Substitutions in a nanobody against a DUF3783 domain-containing protein

Target, a DUF3783 domain-containing protein from Eubacteriales: MKETVLLFNIPLRESRLKIGKALLPLNVTVKAVESKYYMESIGYLAGYKEMPAAGGTYDGNELEGEMIVMAGIHSAKVDLVLAALRKAGIPKSCLKAILTDTNRFWSAPRLYEELKKEHDTMSGI

Starting nanobody, numbered sequentially along the chain: QVQLVESGGGLVQAGGSLRLSCAASGSTFSIYRMGWYRQAPGKQRDFLAVIDNGGSTEYADSVKGRFTISRDNAKNTAYLQMNSLKVEDTAVYYCAARRIYDLNLYYWGQGTQVTVSS

Nothing was measured in a laboratory: all structures were computed, and each effect was judged from a predicted interface.

Round 1. L103I+Y106N changed two CDR3 residues of the starting nanobody, whose placement on the target was too uncertain to assign contacts. The variant scored far above the start and became the incumbent. I103 lay against target M70, L82, K96, A97 and I98, a largely nonpolar patch, while N106 made no consistent contact. Isoleucine's branching near the backbone may have steadied the loop, but the pair could not be separated here.

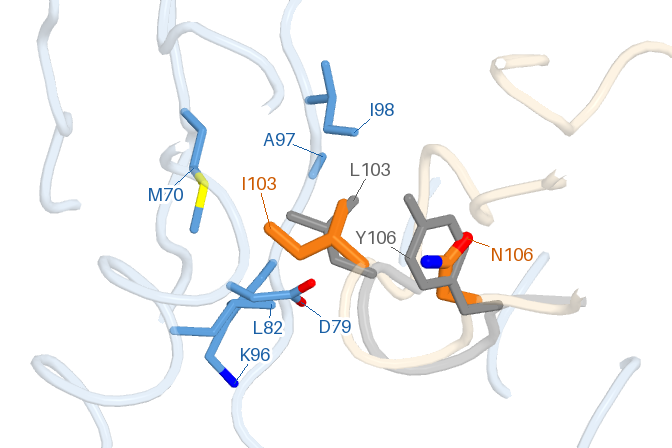
L103I+Y106N near target M70, L82, K96, A97 and I98, with old side chains in gray, new ones in orange and target residues in blue. These views use one predicted model apiece and draw its polar contacts as dashes; only those that persist from model to model count as bonds in the text.

Round 2. E58D+I100V shortened two side chains. In CDR2, E58 had touched target H74 and hydrogen-bonded to target S75, including its backbone; in CDR3, I100 had touched target T100 and shared a backbone hydrogen bond with target I98. Predicted affinity fell sharply. Both new residues kept those bonds, but D58 lost H74, binder S56 lost its bonds to target D101, and binder R98 left target V78. New contacts elsewhere suggested a shifted binder, though neither substitution could be singled out.

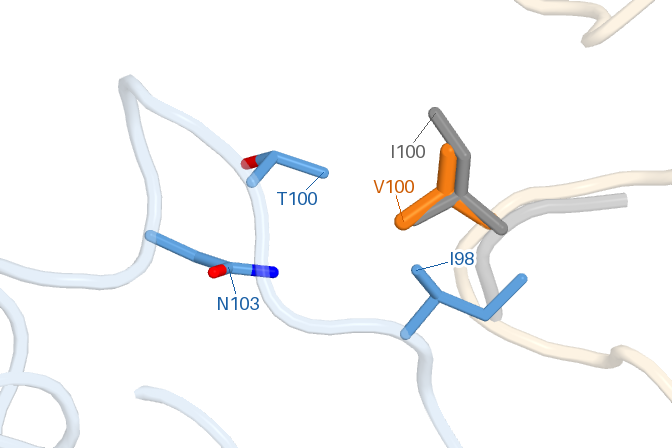
I100V beside target I98, T100 and N103.

Round 3. R99K replaced a CDR3 arginine that formed a salt bridge with target E118 and rested against target M122. The variant outperformed the incumbent in silico and took its place. K99 kept only the M122 contact. The contacts did not explain the gain, although the salt bridge was evidently dispensable.

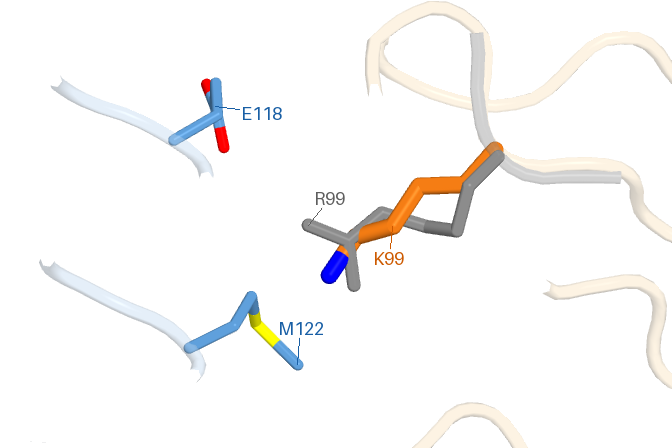
R99K with target E118 and M122.

Round 4. R98K made the same exchange one position earlier, where arginine touched target V78 and I98 and formed a salt bridge with target D79. By the model, this variant was far less likely to bind, and it could not be placed reliably. Lysine preserved the charge, so arginine's reach or its flat guanidinium group, which offers several hydrogen bonds, probably mattered.

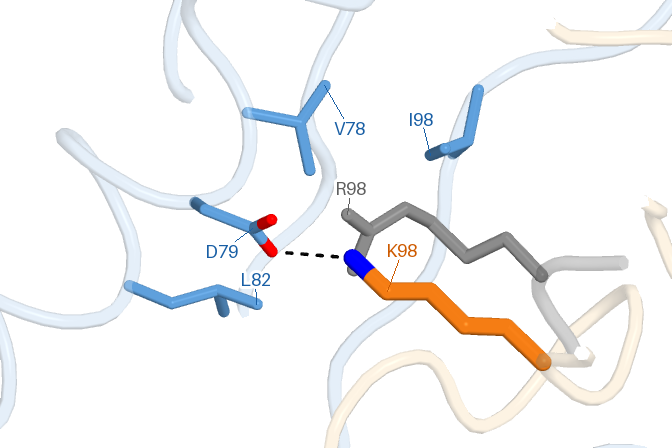
R98K among target V78, D79, L82 and I98.

Round 5. E58V altered the glutamate that met target H74 and hydrogen-bonded to target S75. It scored far below the incumbent, with no dependable binding geometry. Valine's short, nonpolar side chain cannot accept hydrogen bonds, so it plausibly removed an anchor outside CDR3.

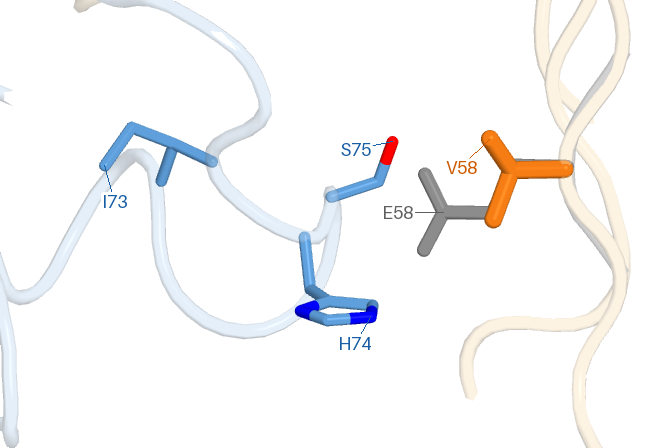
E58V laid onto the earlier design's pose, near target I73, H74 and S75.

Round 6. I103P changed the residue lying against target M70, L82, K96, A97 and I98. Predicted affinity rose steeply, and this variant became the incumbent. P103 retained L82, K96 and I98 but no longer reached the other two. Since contact shrank, the likely benefit was conformational: proline's ring restricts the backbone and may have held CDR3 in a shape suited to the patch.

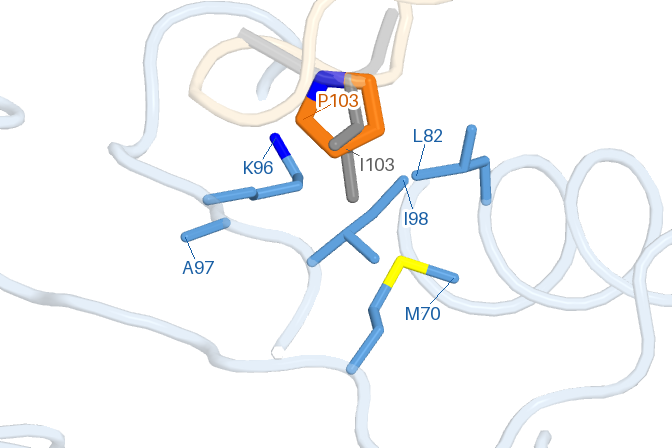
I103P against target M70, L82, K96, A97 and I98.

Round 7. P103L restored the starting residue where proline touched target L82, K96 and I98. The variant underperformed heavily in silico, and its position on the target became uncertain. Leucine is amply hydrophobic but constrains the backbone less than isoleucine or proline, which fitted the conformational reading. N106 was still present, suggesting that Y106N alone had not produced the gain in round 1.

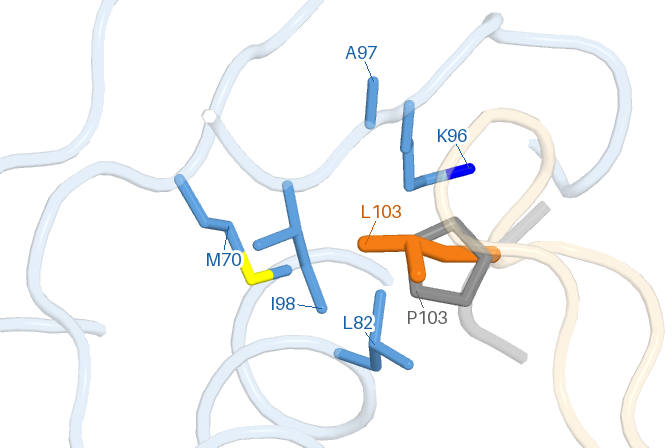
P103L facing target M70, L82, K96, A97 and I98.

Round 8. I100H replaced an isoleucine that touched target I98 and T100 and bonded to the I98 backbone. The result was a score far below the incumbent's. H100 kept the backbone bond and T100 but no longer nestled against I98. Binder R98 also lost I98, V50 lost target S75, and S56 lost its backbone bond to target D101. A flat, polar ring probably fitted this spot poorly and displaced the binder.

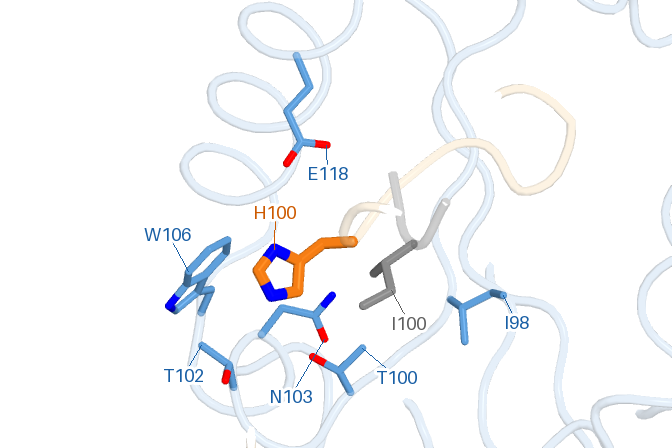
I100H surrounded by target I98, T100, T102, N103, W106 and E118.

Round 9. E58Y+I100V revisited the glutamate on target H74 and S75 and the isoleucine on target I98 and T100. The model rated binding much less likely. Y58 touched only H74, without the S75 bonds; V100 kept its backbone bond but otherwise touched only T100. Binder Y101 also lost target W106, L111 and E114, which new contacts from binder F47 and D52 apparently did not offset. Either substitution could have been responsible.

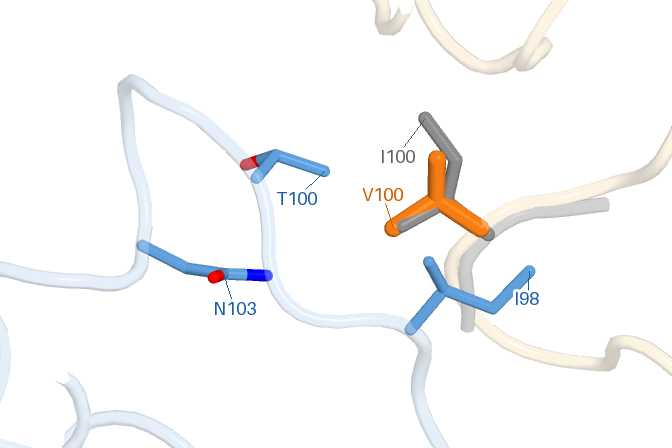
I100V next to target I98, T100 and N103.

Round 10. E58N+P103L changed the glutamate bonded to target S75 and the proline on target L82, K96 and I98. Predicted affinity dropped a long way, and no trustworthy complex emerged. P103L had done as much alone, so the round revealed little about the shorter, neutral asparagine.

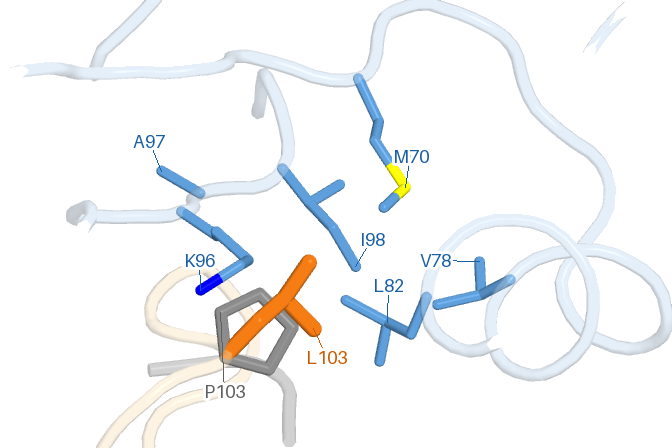
P103L alongside target M70, V78, L82, K96, A97 and I98.

Round 11. R33D+P103L combined the same proline substitution with a charge reversal in CDR1, where R33 touched target I98. This pair scored far below the incumbent and could not be positioned with confidence. Leucine was again a sufficient explanation, leaving the effect of D33 unknown.

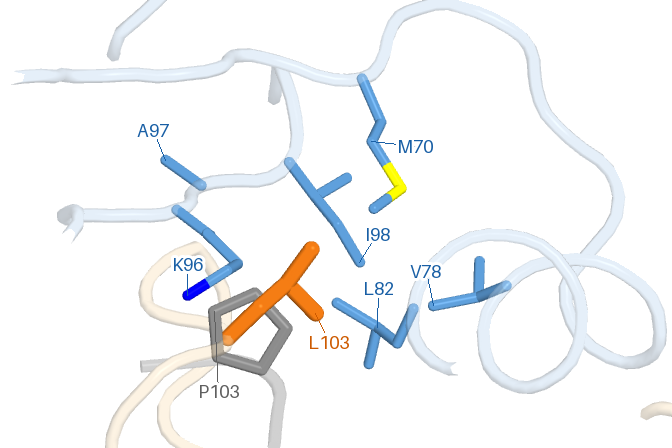
P103L with target M70, V78, L82, K96, A97 and I98 nearby.

Round 12. R33W+Y101F changed the arginine on target I98 and a CDR3 tyrosine that touched target A97, W106, L111, E114, L115 and E118 and hydrogen-bonded to target N103. In silico, the variant underperformed by a wide margin. W33 touched I98 and S75, while F101 retained only W106, L115 and E118 and, lacking a hydroxyl, lost the N103 bond. Binder S56 lost target D101, although K99 gained a salt bridge to target E118. The hydroxyl may have oriented the ring, but tryptophan's bulk could equally have been the cause.

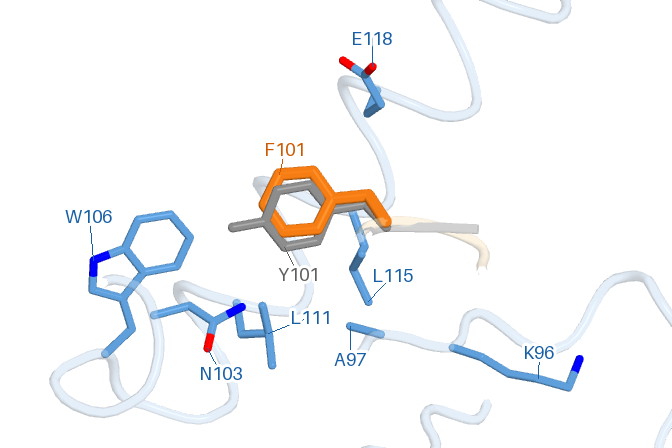
Y101F among target A97, N103, W106, L111, L115 and E118.

Round 13. K99M replaced a lysine that by now only grazed target M122. Predicted affinity was essentially unchanged, and the incumbent stayed. M99 rested against M122, while binder E58 lost some contact with target S75. Positive charge seemed unnecessary at this peripheral position.

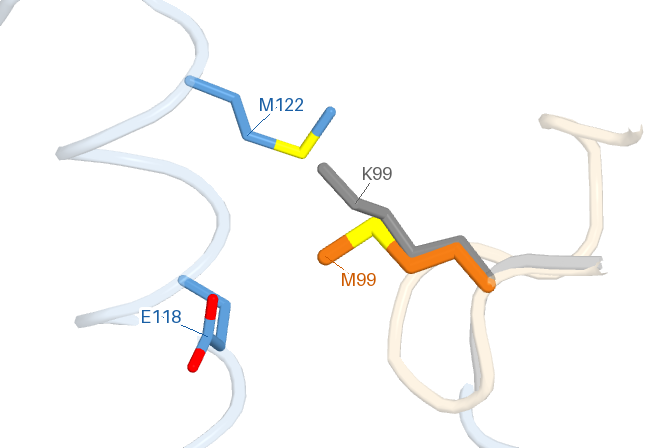
K99M near target E118 and M122.

Round 14. R98K was tested again, now with P103 present; arginine still touched target V78 and I98 and paired with target D79. The variant scored far below the incumbent. This time lysine retained all those contacts, but three others went: binder S56's backbone bond to target D101, binder I100's side-chain contact with target I98, and binder Y101's bond to target N103. Arginine's geometry may therefore have helped align the wider interface.

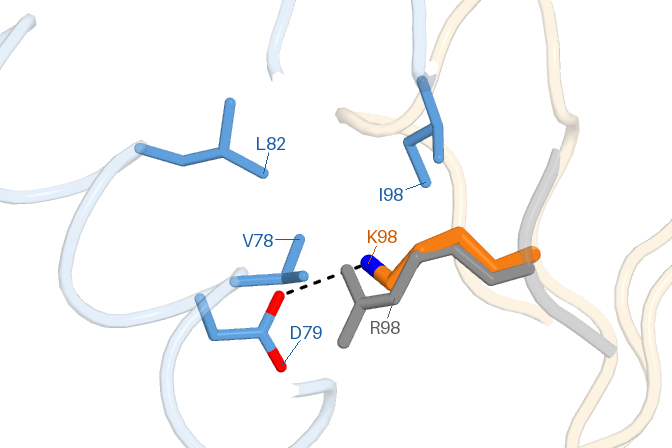
R98K beside target V78, D79, L82 and I98.

Round 15. N104D introduced a negative charge in CDR3, where asparagine touched target L82. By the model, binding was about as likely as before, so the incumbent was retained. D104 exchanged that contact for salt bridges with target R86 and K96. The cost of stripping water from charged groups may have cancelled their benefit.

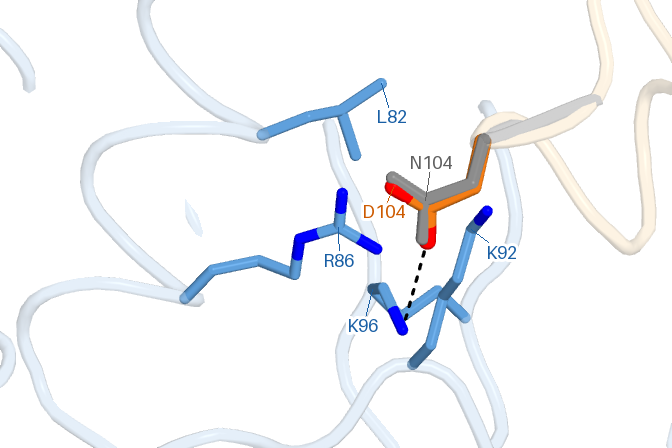
N104D with target L82, R86, K92 and K96.

The best design was the incumbent from round 6, carrying R99K+L103P+Y106N. It scored far above the start, with a confidently predicted interface.

Final nanobody: QVQLVESGGGLVQAGGSLRLSCAASGSTFSIYRMGWYRQAPGKQRDFLAVIDNGGSTEYADSVKGRFTISRDNAKNTAYLQMNSLKVEDTAVYYCAARKIYDPNLNYWGQGTQVTVSS

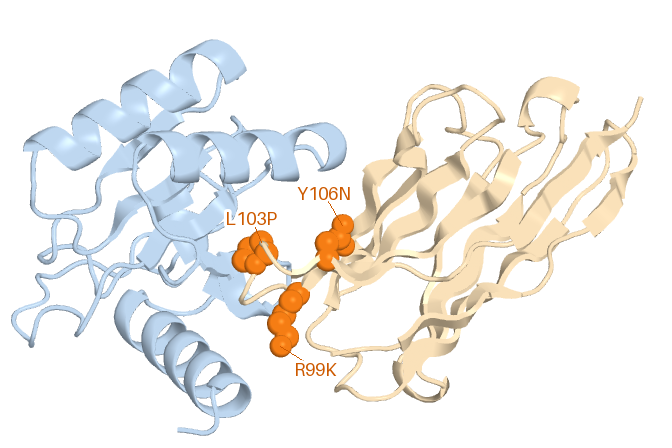
The final complex, with the target in pale blue, the binder in pale orange and side chains that differ from the start as orange spheres.

The predictions favored an interface centered on the target strand around I98. In the binder's CDR3, they favored arginine at 98 for target D79, isoleucine at 100 against target I98 and T100, and proline at 103 on target L82, K96 and I98. Tyrosine at 101 spanned the target's W106, L111 and L115 and bonded to N103, though its role was never isolated. In CDR2, glutamate at 58 engaged target H74 and S75, and S56 bonded to target D101, a link weakened in several lower-scoring variants. Binder position 99 accepted lysine or methionine, and 104 asparagine or aspartate. The predictions argued against leucine at 103, lysine at 98, histidine at 100 and valine at 58, and gave no reward for extra salt bridges at the rim.